Student: The target is the nascent polypeptide-associated complex subunit alpha-like UBA domain-containing protein from Trichonephila.

Target sequence: MANLGKVRKEDLRLLAEELNLNVGVNMQIADLSKLITTHPDYDEDLSKNQLTIIAEDRKLREQQEMVRKQQEFEKEN

Starting minibinder: MKKKKKKKEEEEEKEERRRRFGRSLESLLNSLKKKPSGGSPSAEKLLLKIKEKAVDEFDDGDFPAAIVFFMKEAKRILSQ

Predicted starting complex, target first:
Amino acid sequence: MANLGKVRKEDLRLLAEELNLNVGVNMQIADLSKLITTHPDYDEDLSKNQLTIIAEDRKLREQQEMVRKQQEFEKEN
Amino acid sequence: MKKKKKKKEEEEEKEERRRRFGRSLESLLNSLKKKPSGGSPSAEKLLLKIKEKAVDEFDDGDFPAAIVFFMKEAKRILSQ
Repeated sequence: MANLGKVRKEDLRLLAEELNLNVGVNMQIADLSKLITTHPDYDEDLSKNQLTIIAEDRKLREQQEMVRKQQEFEKEN
Repeated sequence: MKKKKKKKEEEEEKEERRRRFGRSLESLLNSLKKKPSGGSPSAEKLLLKIKEKAVDEFDDGDFPAAIVFFMKEAKRILSQ
């Protein structure tokens, strides 16, 4: 199973922002992970499930964007 | 008109994301129910309402907030 090895910085940023943490504009994956895992209400199982759902929605949005661009191209031709 | 067709396509895409989000929450809710040793019928009913509210918030375009809200409330209910 994907153990979040494909976790993107944008997914971590979204989670941190929704947890109302102080997210800096230049934070990298390691910074975001540390921010999330060190906050007082951190729950490993909860965070893992939230990230999985965030990543799955992102992948669906990317797939839909690819289809939309192909359809737009076909309409113009 | 092409504008109306594009709007219809965007609505279909949003509906698919909504269905995927709902299925993800339901699967997660089922996993959480297995943990509590004393879940009551009223707790299960409340969890279903929370799932429905989170799906409604997804339609308002705030997907990450809906996830965080659902998981926090579900964990609170199932833990107590």

Tutor: Every structure and effect on binding here is a computer prediction, not a measurement.

Student: What does the binder swap p.Lys8Gly do?

Tutor: The mutant ranks about level with the starting design, which remains our template, the best design so far. Position 8 lies in a loop, where neither lysine nor glycine keeps hold of the target.

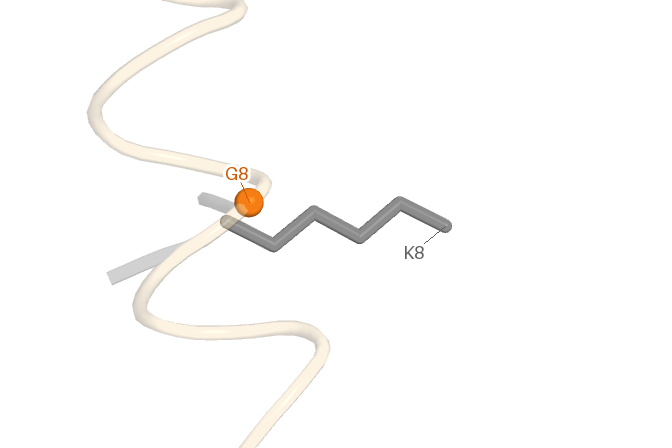
The p.Lys8Gly swap, old side chain gray and new orange, with no target residue (blue in close-ups) near enough to draw. Throughout, dashed lines are the polar contacts of just the one model drawn; the discussion ignores those that don't recur across predictions.

Student: And p.Phe63Met?

Tutor: It is expected to enhance affinity and becomes the template. In binder helix 3, phenylalanine rests against target Ile53 and Asp57, whereas methionine meets Ile54 and Asp57. Binder Phe58 also reaches Asp57, though contacts with target Gln50 and Gln64 are lost elsewhere. A flexible hydrophobic chain may fit here better than a rigid ring.

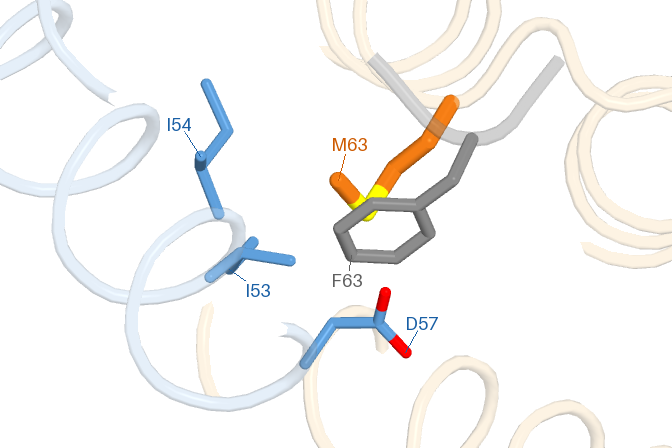
The p.Phe63Met swap beside target Ile53, Ile54 and Asp57.

Student: What about p.Ser31Ala?

Tutor: It scores below the template. Neither residue at this helix 1 position touches the target consistently, so the contacts leave the drop unexplained.

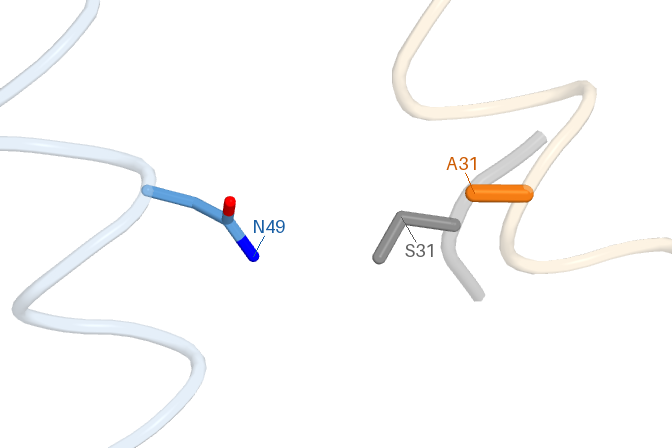
The p.Ser31Ala swap near target Asn49.

Student: How does p.Phe21Asn/p.Leu28Ala/p.Ala65Ser fare?

Tutor: It ranks far lower, and its placement on the target is uncertain. In the template, binder Phe21 covers target Ile53, binder Leu28 meets target Asn49, and binder Ala65 grazes target Glu18. Removing two large hydrophobic side chains from helix 1 probably costs packing, but no single swap can be blamed.

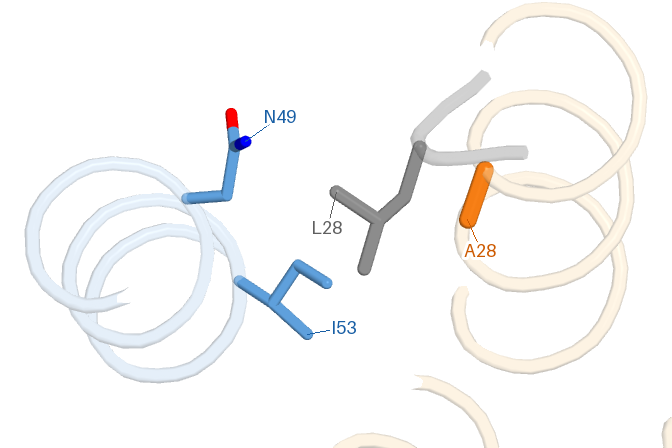
The p.Leu28Ala swap overlaid on the template's pose, with target Asn49 and Ile53.

Student: And p.Lys34Ser/p.Pro64Arg/p.Ala65His?

Tutor: This is predicted to weaken binding greatly, and no reliable complex emerges. Binder Lys34 has no lasting target contact, but in helix 3, Pro64 sits against target Leu14 and Glu18, with binder Ala65 alongside. Arginine and histidine may crowd that spot, although the three effects cannot be separated.

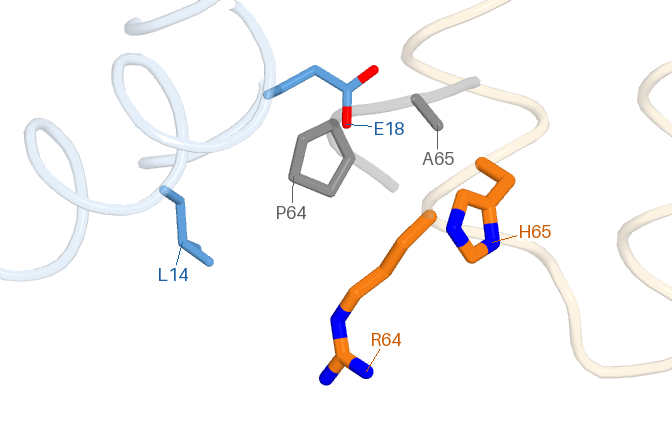
The p.Pro64Arg/p.Ala65His swaps overlaid on the template's pose, with target Leu14 and Glu18.

Student: What happens with p.Arg17Trp?

Tutor: It is expected to hurt badly. Binder Arg17, in helix 1, forms a salt bridge with target Asp57 and lies along target Leu60 and Arg61, despite the latter's like charge. Tryptophan cannot make that bridge, which may be why the mutant has no convincing bound position.

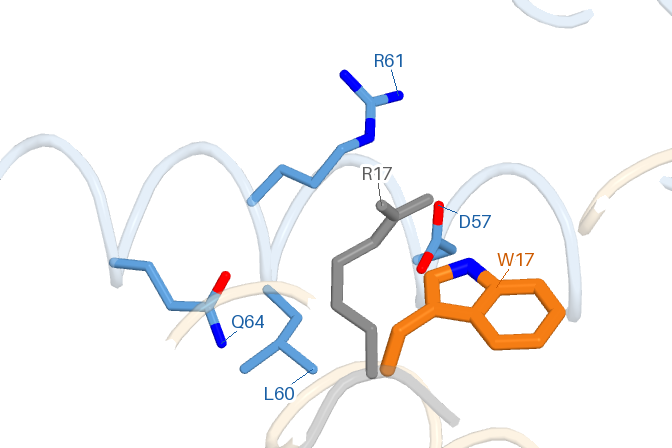
The p.Arg17Trp swap overlaid on the template's pose, with target Asp57, Leu60, Arg61 and Gln64.

Student: And p.Leu25Asp?

Tutor: The mutant scores far below the template and cannot be placed reliably. Binder Leu25 only brushes target Ile53, so direct contact explains little. A charge in this hydrophobic position might disturb the packing of helix 1 within the binder.

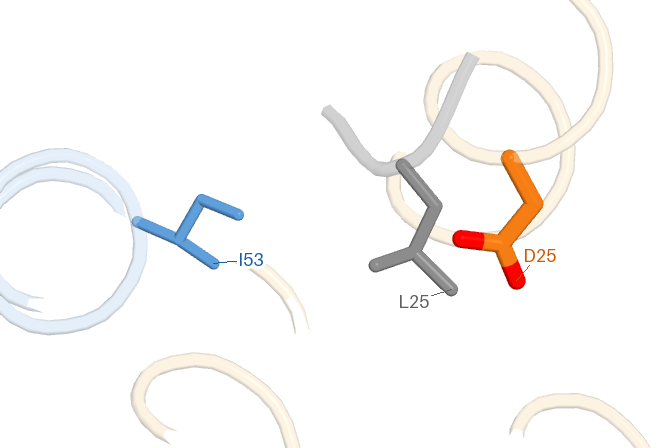
The p.Leu25Asp swap overlaid on the template's pose, with target Ile53.

Student: What about p.Arg17Leu?

Tutor: A large reduction in affinity is expected, with no trustworthy pose. Leucine could in principle pack against target Leu60, but like tryptophan it offers target Asp57 no positive charge. Bulk alone therefore seems an unlikely explanation.

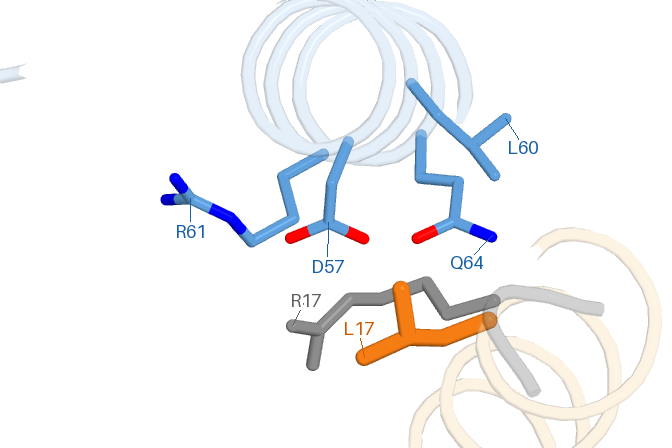
The p.Arg17Leu swap overlaid on the template's pose, with target Asp57, Leu60, Arg61 and Gln64.

Student: How does p.Lys8Gly/p.Ser31Ile/p.Ile67Leu do?

Tutor: It ranks higher, and all three swaps enter the template. Unlike serine, binder Ile31 reaches target Asp45, Leu46 and Asn49. In helix 3, Leu67 keeps target Ile53 and trades Gln50 for Glu18 and Ile54. The binder shifts, bringing its Leu28 to target Gln50, its Leu32 to target Leu46 and its Lys35 into a salt bridge with target Asp43, while some other packing is lost. Since Gly8 alone is neutral, the gain probably comes from one or both of the other swaps.

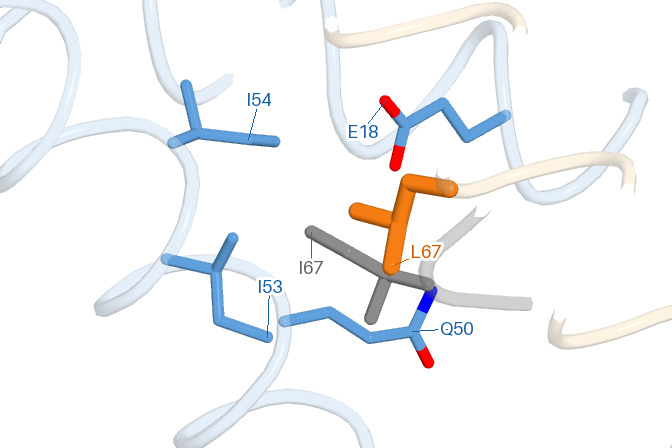
The p.Ile67Leu swap among target Glu18, Gln50, Ile53 and Ile54.

Student: And p.Pro64Ala?

Tutor: It scores about the same, so the template stays. The binder adopts a different pose, with alanine against target Leu19 where proline meets target Leu14. Either compact side chain seems acceptable.

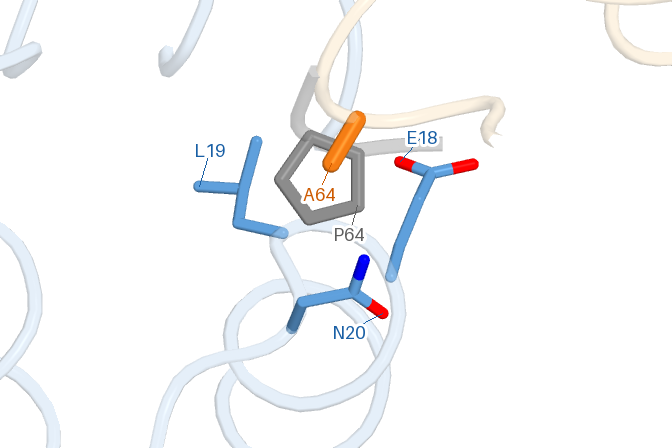
The p.Pro64Ala swap with the old binder overlaid on the new pose, near target Glu18, Leu19 and Asn20.

Student: What does p.Glu10Thr/p.Arg20Phe/p.Pro64Ala do?

Tutor: It is predicted to strengthen binding and becomes the template. In helix 1, Arg20 touches only target Leu60, while Phe20 spreads across target Ile53, Glu56, Asp57 and Leu60, and binder Phe21 leaves Ile53. Binder Thr10 loses a glancing contact with target Arg68, and binder Ala64 stays on target Leu14. The ring plausibly helps by covering hydrophobic residues and the carbon stems of acidic ones, though its share is not isolated.

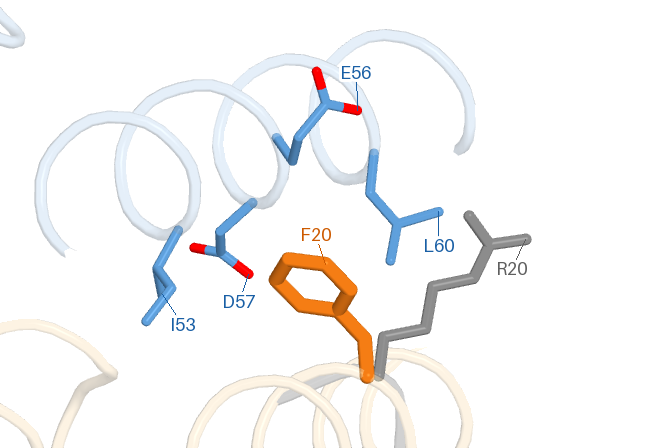
The p.Arg20Phe swap against target Ile53, Glu56, Asp57 and Leu60.

Student: And p.Ala64Leu?

Tutor: That ranks far lower, without a dependable bound structure. Alanine and proline both fit against target Leu14, so leucine is probably too large for the space.

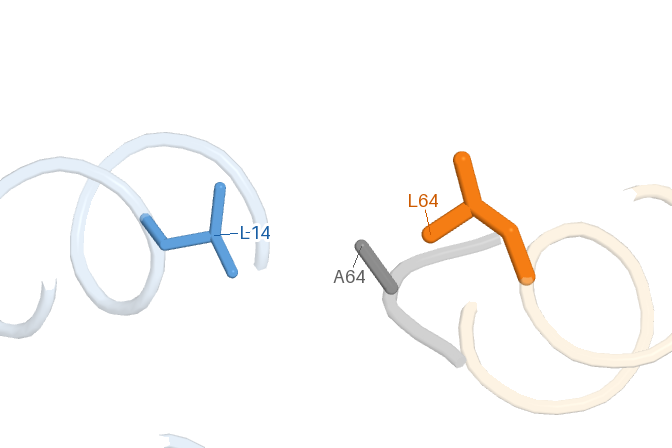
The p.Ala64Leu swap overlaid on the template's pose, with target Leu14.

Student: What about p.Lys6Arg/p.Glu13Lys/p.Arg17Ser?

Tutor: It is expected to reduce affinity sharply, and the pose is unresolved. The binder's loop residue Lys6 has no regular partner, but its Glu13 makes a backbone hydrogen bond with target Gln64 and a salt bridge with target Arg68. Reversing that charge while shortening binder Arg17 would presumably remove two salt bridges from helix 1.

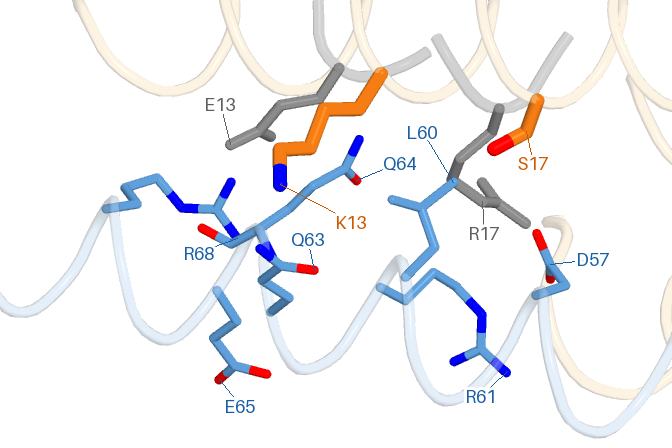
The p.Glu13Lys/p.Arg17Ser swaps overlaid on the template's pose, with target residues including Asp57, Gln64 and Arg68.

Student: And p.Gly8Lys/p.Phe20Arg/p.Val68Ala?

Tutor: It scores far below the template, with no clear way of docking. Binder Gly8 only skims target Arg68. The other swaps remove the broadly packed Phe20 ring and trim Val68, which leans from helix 3 onto target Glu18. Either loss could matter.

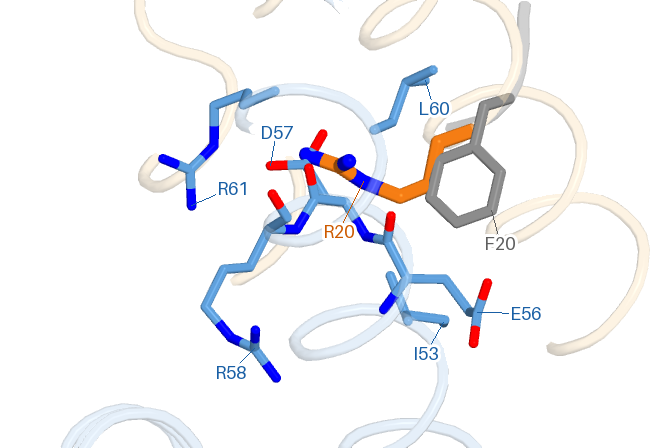
The p.Phe20Arg swap overlaid on the template's pose, with target residues including Ile53, Glu56, Asp57 and Leu60.

Student: How about p.Met71Val?

Tutor: This is expected to help, and it joins the template. Methionine in helix 3 touches target Leu46 and Gln50, and valine only Gln50. However, binder Ser27 gains a hydrogen bond to target Asn49, and binder Ala64 and Leu67 settle on target Ile54, with Leu67 leaving target Glu18. The shorter side chain may let both helices seat better.

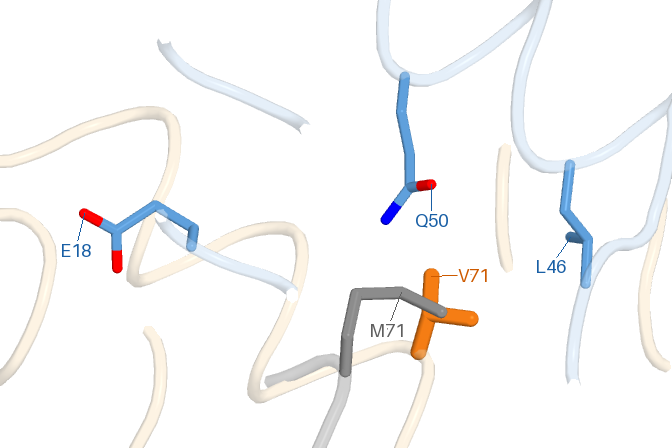
The p.Met71Val swap near target Glu18, Leu46 and Gln50.

Student: And p.Met1Asn/p.Lys7Pro/p.Lys75Arg?

Tutor: Binding is predicted to weaken greatly. Binder loop positions 1 and 7 have no stable target contact before or after. In helix 3, Arg75 keeps target Leu46 but loses lysine's hydrogen bond to the backbone of target Asp41, and binder Ala64 and Leu67 come off target Ile54. These losses may contribute, but do not clearly explain so large a drop.

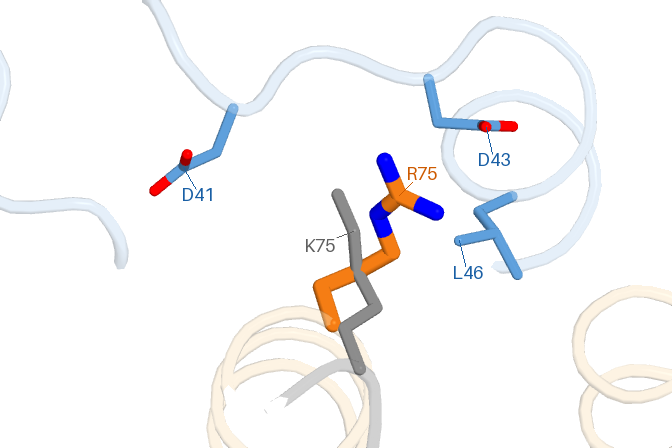
The p.Lys75Arg swap near target Asp41, Asp43 and Leu46.

Student: What does p.Arg17Val do?

Tutor: It ranks far lower and yields no credible pose. Valine cannot pair with target Asp57, and is probably too short to follow arginine along target Leu60, Arg61 and Gln64.

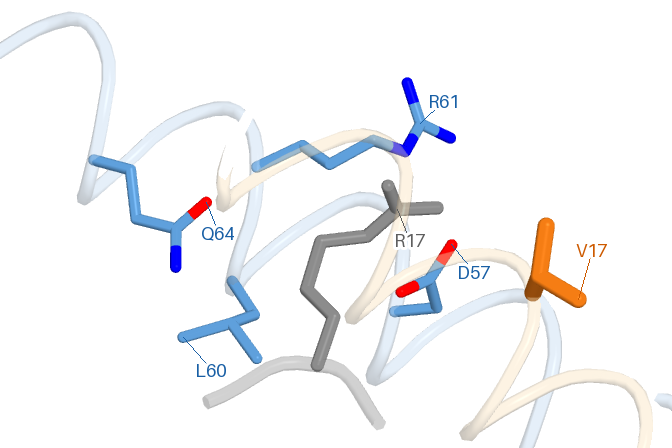
The p.Arg17Val swap overlaid on the template's pose, with target Asp57, Leu60, Arg61 and Gln64.

Student: And p.Glu9Asn/p.Ile31Gln/p.Leu67Ile?

Tutor: It scores above the template and replaces it. Binder Gln31 keeps isoleucine's packing against target Leu46 and Asn49, and adds hydrogen bonds to Asn49 and the backbone of target Asp45. Binder Ile67 packs against target Gln50, Ile53 and Ile54, giving up a backbone hydrogen bond with Gln50. Binder position 9 stays peripheral, Val71 moves from target Gln50 to Leu46, and binder Lys75 releases target Asp41. Glutamine's amide may suit this polar patch, but the gain belongs to the swaps together.

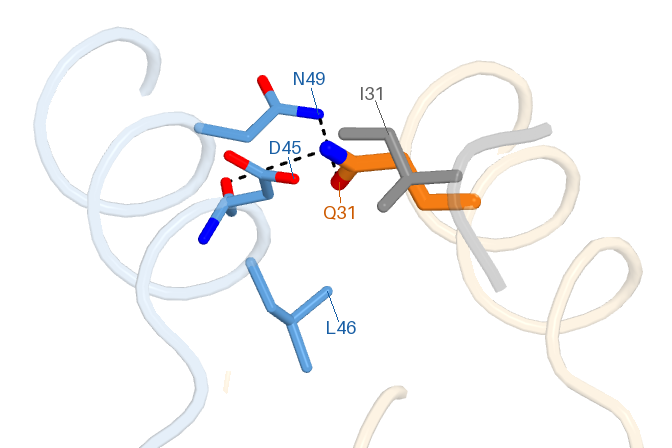
The p.Ile31Gln swap beside target Asp45, Leu46 and Asn49.

Student: Which design is best overall?

Tutor: That one, which ranks far higher than the start and has a confidently predicted interface. It carries p.Lys8Gly/p.Glu9Asn/p.Glu10Thr/p.Arg20Phe/p.Ser31Gln/p.Phe63Met/p.Pro64Ala/p.Met71Val, with position 67 back to isoleucine.

Final sequence: MKKKKKKGNTEEEKEERRRFFGRSLESLLNQLKKKPSGGSPSAEKLLLKIKEKAVDEFDDGDMAAAIVFFVKEAKRILSQ

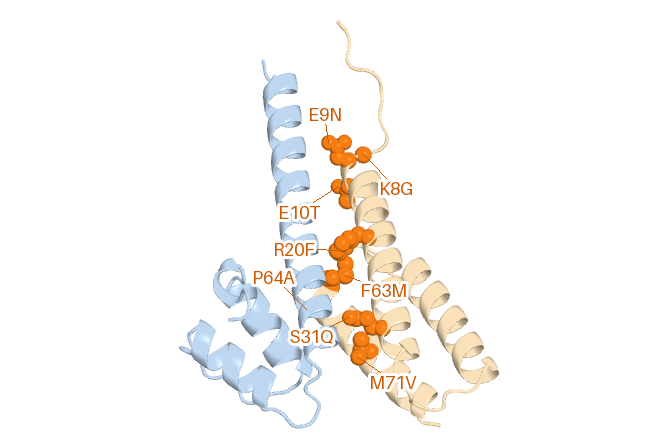
The final complex, target pale blue and binder pale orange, with side chains that differ from the start as orange spheres.

Student: So what does this target want from a binder?

Tutor: The predictions favor two helices covering target Leu46, Ile53, Ile54 and Leu60, supported by salt bridges from binder Glu13, Arg17 and Lys35 to target Arg68, Asp57 and Asp43, respectively. On binder helix 1, the clearest preference is arginine at 17. Combined swaps also suggest an aromatic ring at 20, leucine at 28, and a side chain at 31 long enough to pack and ideally to hydrogen bond. Helix 3 does best with flexible methionine at 63, a compact residue at 64, and branched hydrophobic residues at 67, 68 and 71. The predictions argue against replacing binder Arg17 with an uncharged residue, putting an acid at 25 or bulk at 64 and, less certainly, reversing the charge at 13 or stripping hydrophobic side chains from helix 1.